# Nanobody substitutions against a Halomonas putative endonuclease

Our target is a putative endonuclease from Halomonas: MNAEQATPHEAPVWHLYLLETAGGALYTGITTDVERRLAEHAAGRGAKALRGKGPLTLRHREPVGSHGDALRREAEIKRLSAAGKRAWLDARATAPGHHEESRCTPS

We start from this nanobody, numbered sequentially along its chain: QLQLVESGGGLVQAGGSLRLSCTASGSTSLQGWFRQGPGKEREFVAVITVSRGSAYYVDSVKGRFTISRDNAKNTLYLQMNSLKSEDTAVYYCAALRFVSYSSSNYWGKGTRVTVSS

Modelled complex:
């Protein structure tokens, strides 16, 4: 018996997230468990592109839905230039309830 | 606005132990420890998920350091045993707080650990 206890009707919700490396590069990913995936990235057990690039900062996360929907959303964001991704993030940062967060206070 | 306050740093001889603490002023989703040695970039040490208590460590501290939480006190710990001179660094508490479908990242001011021979 595999230990999976989920019912067929309760498929997991996929999330889109964006991370920023210490050098300012942006990484786009999807996952069903943002806490676990971020912990994996921080520990060097996640994406190869992020190894040695810490500390990593979570800039955005959002629920998407099915795996297929998350893949489509991920592809949309990945097609943006670096400047395009930053503009996309800035638009999210100015949304109601998302104020006072600044990535430009590196003391 | 989440505040993180570290304590427990100090001077210790190689082979000794210290326990670092970090008290958070509000809820968190993911917490961890980073450190910055002289002339080096800040590096990952350990992380713990709040929901499941899963812990991850950098290889150089596995078996020597233990990350844990006291949920009642909203306090994060790092138990550091068998300390080596290369563990000398400023240790920073870090937290990720989910707010609705967004998140905020927070850092403490750091606590200095010096391991002498």
């Amino acid at each position: 018996m595999n230990a999976e206890q989920a019912t067929p009707h309760e498929a997991p919700v996929w999330h889109l997230y964006l991370l920023e490396t210490a050098g300012g590069a942006l990484y786009t990913g999807i996952t069903t468990d943002v806490e676990r995936r971020l912990a994996e990235h921080a520990a060097g057990r996640g994406a190869k592109a992020l190894r040695g690039k810490g500390p990593l900062t979570l800039r955005h996360r959002e629920p998407v839905g099915s795996h297929g929907d998350a893949l489509r959303r991920e592809a949309e964001i990945k097609r943006l230039s670096a400047a395009g991704k930053r503009a996309w993030l800035d638009a999210r940062a100015t949304a109601p309830g998302h104020h006072e967060e600044s990535r430009c206070t590196p003391s | 606005q989440l505040q993180l306050v570290e304590s427990g740093g100090g001077l210790v001889q190689a082979g000794g132990s210290l326990r670092l603490s970090c008290t958070a002023s509000g809820s968190t989703s993911l917490q961890g420890w980073f450190r910055q040695g002289p002339g080096k970039e800040r590096e990952f040490v350990a992380v713990i998920t709040v929901s499941r208590g899963s812990a991850y460590y950098v290889d150089s501290v596995k078996g020597r350091f233990t990350i844990s939480r006291d949920n009642a006190k909203n306090t994060l710990y790092l138990q550091m045993n068998s300390l080596k001179s290369e563990d000398t660094a400023v240790y920073y508490c870090a937290a990720l707080r989910f707010v609705s479908y967004s998140s905020s990242n927070y850092w403490g001011k750091g606590t200095r650990v010096t391991v002498s021979s």

Every structure and every change in binding here is a computer prediction, not a measurement.

## Along the target helix

Let's begin with Y56N. In the starting nanobody, our first parent, Y56 lies against A39, E40 and A43 of a target helix. With asparagine there, computed binding goes down sharply. The mutant has no reliable placement on the target, so we can only infer the reason: a broad ring can cover small alanines in a way that a short polar amide cannot.

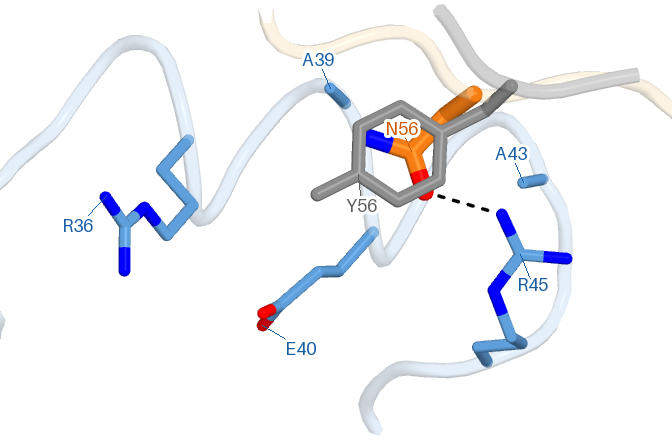
Y56N, with the old side chain in gray, the new one in orange, and target residues R36, A39, E40, A43 and R45 in blue. In every panel, a dashed line is a polar contact in that particular model; the text counts only contacts that most of the models share.

Next comes T49G, which removes a binder side chain that rests on target E35. This mutant is a far poorer predicted binder, and its position on the target is uncertain. Glycine probably leaves a gap beside E35, and it may also loosen the binder's strand, since threonine suits an extended backbone much better.

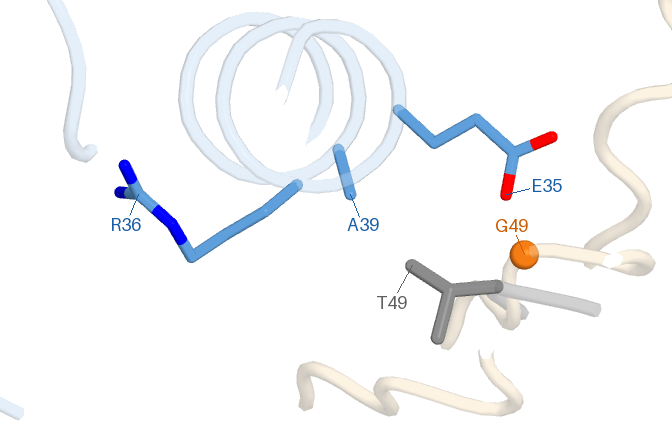
T49G beside target residues E35, R36 and A39.

## The CDR3 loop and the target strand

Now we move to the binder's CDR3 loop for S102D. The serine only grazes target R61. The mutant underperforms in silico and yields no dependable bound structure. You might expect aspartate to pair with that arginine, but a nearby opposite charge is no guarantee, and the contacts leave this loss unexplained.

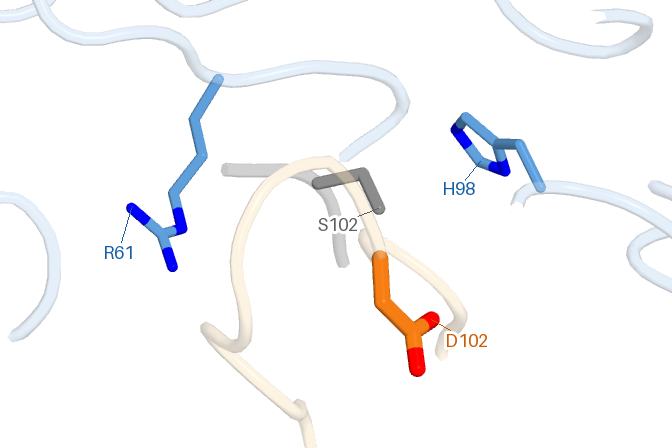
S102D, overlaid on the parent's pose, with target R61 and H98.

Suppose we combine T49G, Y101S and N105W. In the parent, T49 touches target E35, Y101 leans on target P63, and N105 hydrogen-bonds to the backbone of target L58. Together the substitutions are expected to hurt, though less than T49G alone. With no trustworthy structure to inspect, we can neither divide the blame nor say why the drop is milder.

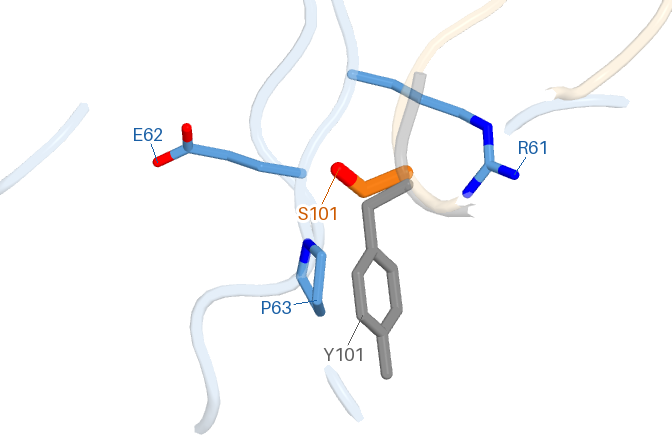
Y101S, overlaid on the parent's pose, with target R61, E62 and P63.

N105F changes only the asparagine that bonds to the target backbone at L58. Computed binding falls a long way, and the complex is poorly defined. Phenylalanine's side chain cannot make that hydrogen bond, and its ring may be too bulky to sit beside the strand.

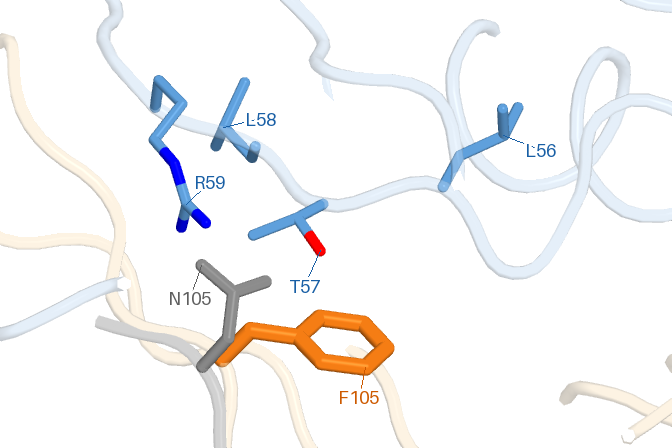
N105F, overlaid on the parent's pose, with target L56, T57, L58 and R59.

Close by, S103G takes away a serine side chain that sits against target L58. This mutant outperforms the parent in silico by a wide margin and becomes our new parent. The binder shifts, and G103 now makes a backbone-to-backbone hydrogen bond with L58, while binder Y101 does the same with target R61. Binder L30 also meets target A39, and binder S102 meets target R59, although the binder's L96 and N105 give up their hold on L58. A plausible reading is that glycine's small size and flexibility let the loop settle along the target strand and pair with its backbone.

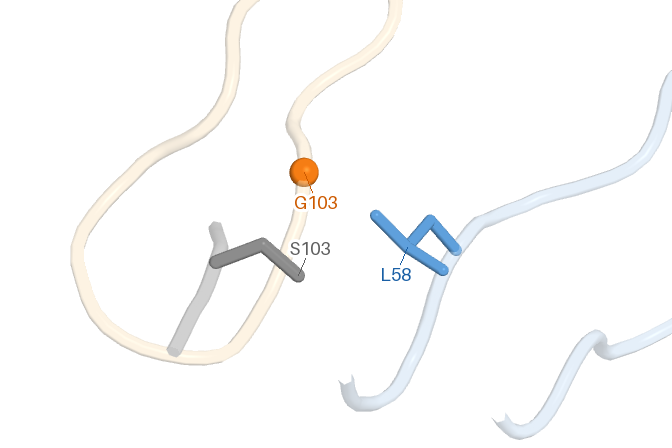
S103G next to target L58.

On that parent we try Y101L. The tyrosine now rests against target H60, besides making its backbone bond to target R61. The leucine mutant is a poorer predicted binder. Yet it keeps both interactions, so the contacts do not tell us why.

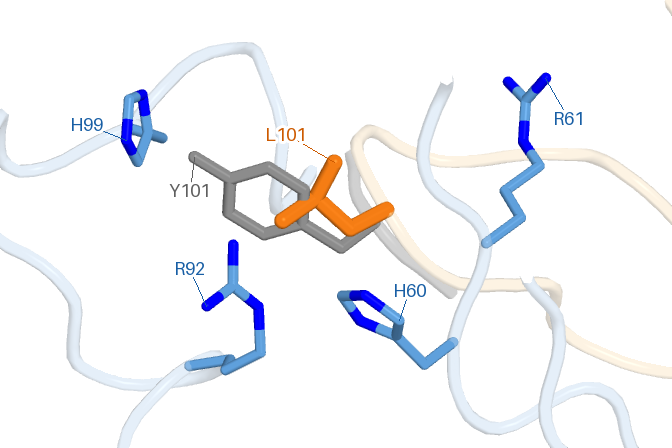
Y101L among target residues H60, R61, R92 and H99.

## The CDR1 and CDR3 contacts

Over in CDR1, S29N replaces a serine that touches target E35. Computed binding goes up, and we carry N29 forward. The asparagine stays against E35 and adds a hydrogen bond to it. Its amide extends farther than serine's hydroxyl, which probably brings a donor within reach of the glutamate.

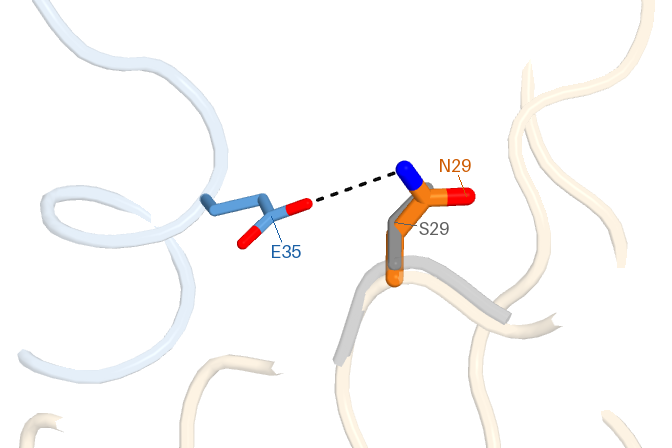
S29N next to target E35.

What about S100K, back in CDR3? The parent's serine is linked to target R61 by a backbone hydrogen bond. Predicted binding is essentially unchanged, so the parent stays. Lysine keeps that bond, while binder S102 loses its contact with target R59. An interaction made through the backbone probably asks little of the side chain.

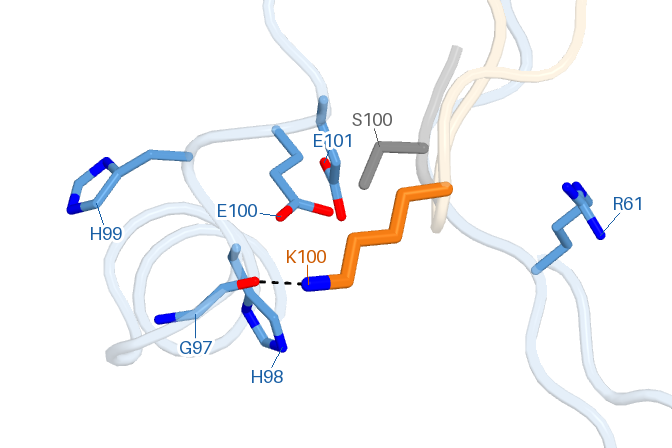
S100K with target R61 and the target stretch from G97 to E101.

L30S swaps out a CDR1 leucine that nestles against L38 and A39 of the target helix. The substitution is expected to hurt badly, and the mutant cannot be placed with any certainty. Those target side chains are nonpolar, and a small polar serine is probably unable to shield them from water as leucine does.

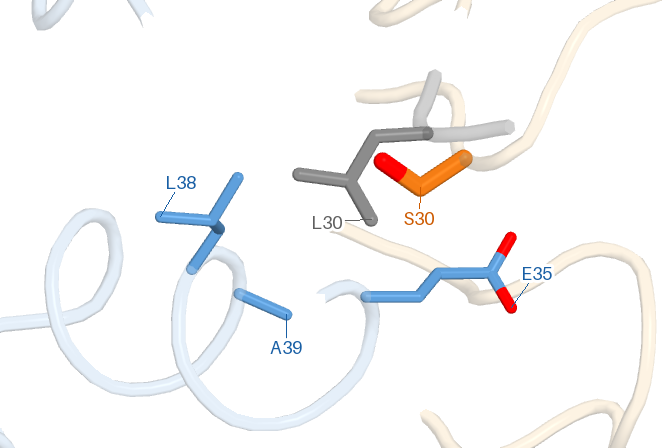
L30S facing target E35, L38 and A39.

## Where CDR3 spans strand and helix

The next mutant combines L96I, Y101F and S102G. In the parent, L96 just brushes target L38, and S102 lies against target R59. Y101 contacts target H60 and H98 and pairs with the target backbone at R61. The combination is a better predicted binder, and all three substitutions enter the parent.

I96 has only glancing contact with target L38 and L56, and G102 skims the target strand from L58 to R61. F101 keeps H60 and the backbone bond, but touches target R92 in place of H98. Meanwhile binder F98 gains contact with target L38. The loop may be seating itself more snugly, but we cannot credit any one substitution.

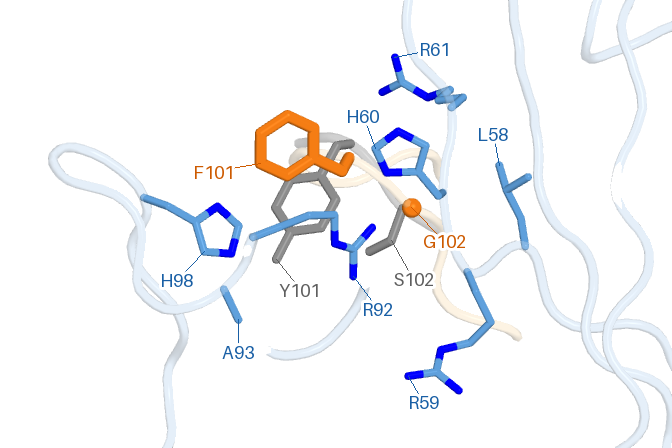
Y101F and S102G with target L58 through R61, R92, A93 and H98.

Now take F101P, replacing the ring that lies against target H60 and R92. Computed binding holds about level, and we keep phenylalanine. Proline still touches H60 and pairs with the backbone of target R61, though the R92 contact goes, as does the bond from binder S100 to R61. Proline has no amide hydrogen, so position 101 presumably bonds through its carbonyl, and the aromatic ring appears dispensable.

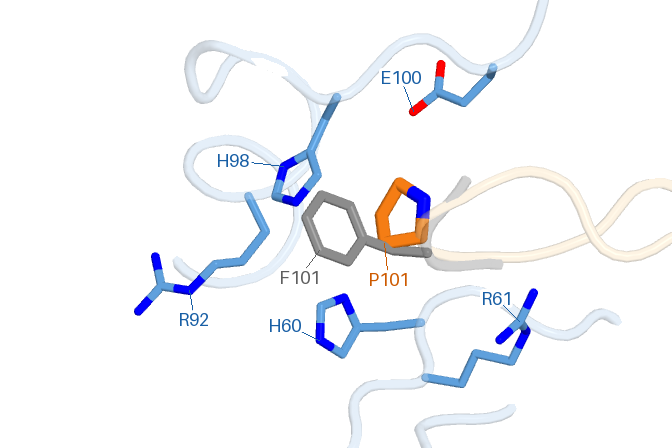
F101P among target residues H60, R61, R92, H98 and E100.

F98E replaces another binder ring, one that touches V34, E35 and L38 on the target helix and L58 and R61 on the target strand. This mutant underperforms severely in silico, with no convincing bound arrangement. The likely problem is that glutamate brings a charge into a largely hydrophobic site, right beside the like charge of E35.

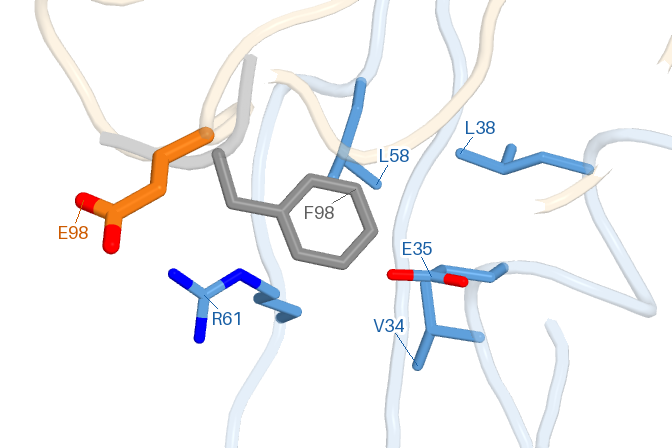
F98E, overlaid on the parent's pose, with target V34, E35, L38, L58 and R61.

## The start of the helix and the length of the strand

Consider T49I, R52D and G103S together. In the parent, T49 rests on target E35, R52 makes faint contact with target D33 and E35, and G103 pairs with the backbone of target L58. Computed binding goes down.

I49 spreads across target E35, R36 and A39, while D52 finds no lasting partner. S103 keeps the backbone pairing and adds a hydrogen bond and packing with L58, so that pairing does not strictly need glycine. Binder F34 and N105 gain contacts with target P55 and T57, respectively. However, binder V50 and S51 lose their backbone bonds to E35, and binder S100 loses its bond to target R61. Those losses may outweigh the gains, and aspartate may be repelled by the acidic patch, but this mutant cannot separate the causes.

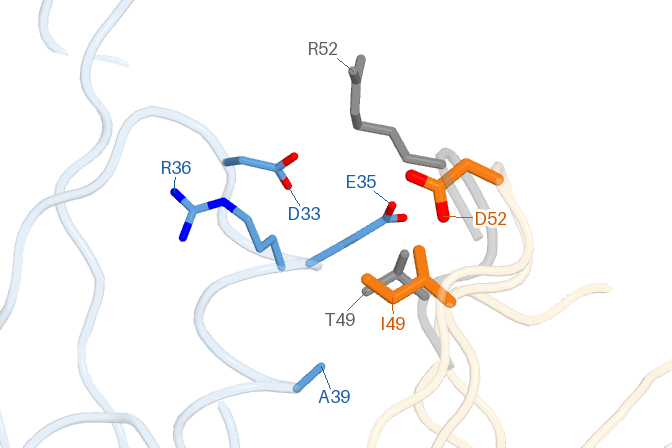
T49I and R52D near target D33, E35, R36 and A39.

S104K alters a binder serine that has no consistent contact with the target. The mutant and parent come out about even in silico, so the serine stays. Lysine finds no steady partner either, probably because this position faces solvent.

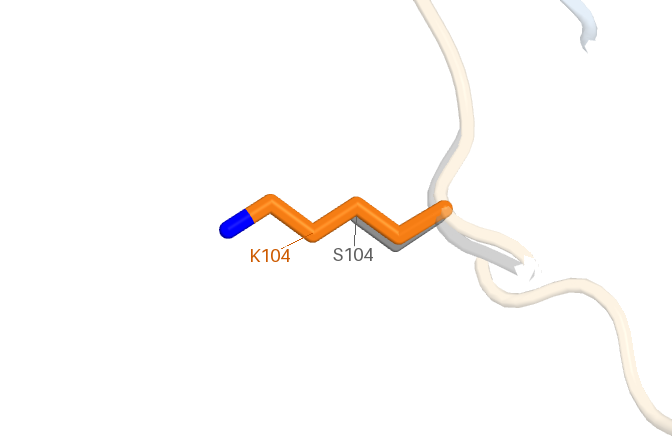
S104K, with no target residue near enough to draw.

With N105T we revisit the binder's asparagine, which in this parent hydrogen-bonds to the backbone of target L56. The result is a poorer predicted binder. Threonine loses that bond and only grazes L56, although binder F101 gains a backbone bond to target H60. Threonine is polar too, but it is probably too short to reach where the amide does.

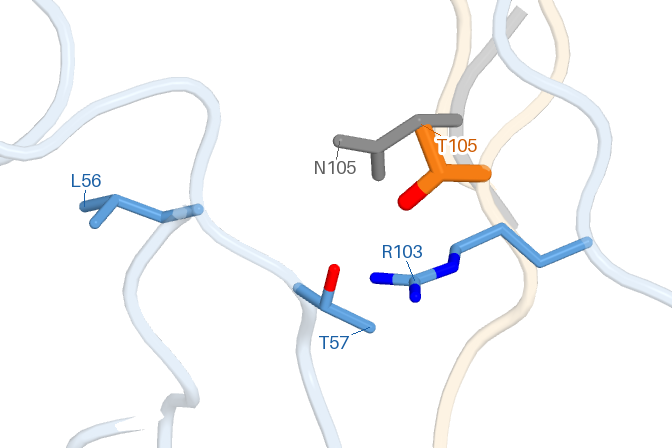
N105T with target L56, T57 and R103.

F101S puts a small hydroxyl side chain in place of the ring that contacts target H60 and R92. Computed binding hardly moves, and the parent is retained. Serine touches H60, hydrogen-bonds to it and preserves the backbone pairing with target R61. As with proline, the backbone seems to matter more than the ring, though that still leaves leucine's loss in an earlier parent unexplained.

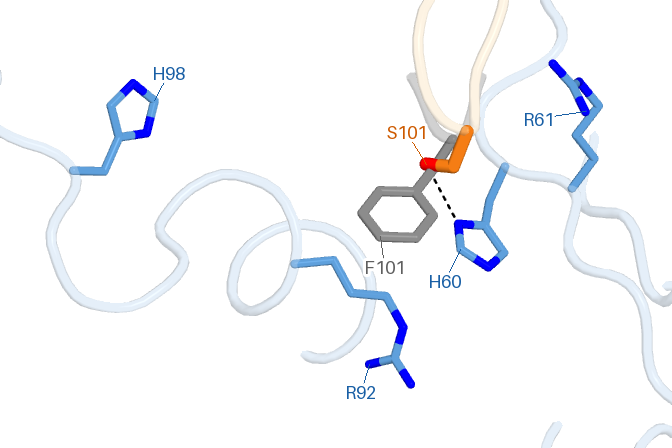
F101S among target residues H60, R61, R92 and H98.

## The whole interface

The best design carries S29N, L96I, Y101F, S102G and S103G. It is a far better predicted binder than the start, and its interface is modelled with confidence.

Here is its sequence: QLQLVESGGGLVQAGGSLRLSCTASGSTNLQGWFRQGPGKEREFVAVITVSRGSAYYVDSVKGRFTISRDNAKNTLYLQMNSLKSEDTAVYYCAAIRFVSFGGSNYWGKGTRVTVSS

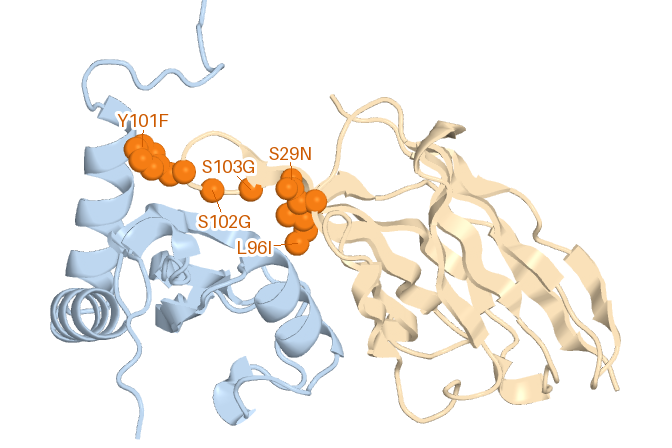
The final complex, with the target in pale blue, the binder in pale orange, and side chains that differ from the start as orange spheres.

So what does this target want? Along its helix, the predictions favor substantial nonpolar or aromatic side chains on the binder: L30 over target L38 and A39, Y56 over target A39 and A43, and F98 bridging helix and strand. Around target E35, they favor hydrogen bonds from binder N29, S51 and the V50 backbone, with T49 packed alongside. The final model also has binder F44 and V47 against the helix's alanines and a salt bridge from binder D59 to target R45, though no mutant tests these.

Along the target strand, the predictions favor a loop that pairs backbone to backbone, from binder 101 to target R61 and from binder 103 to target L58. Glycine is preferred at 103 and asparagine at 105, while I96 and G102 have support only as part of a combination. There is more freedom at binder 100 and 104, which tolerate lysine, and at 101, where phenylalanine, proline and serine fare alike, although leucine falls behind tyrosine.

The predictions argue against small polar residues at binder positions 30 and 56, glycine at 49, a negative charge at 98 or 102, and either a bulky ring or a shorter side chain at 105. In short, they favor a binder that covers the helix, offers hydrogen bonds to target E35, and lays its backbone close along the strand.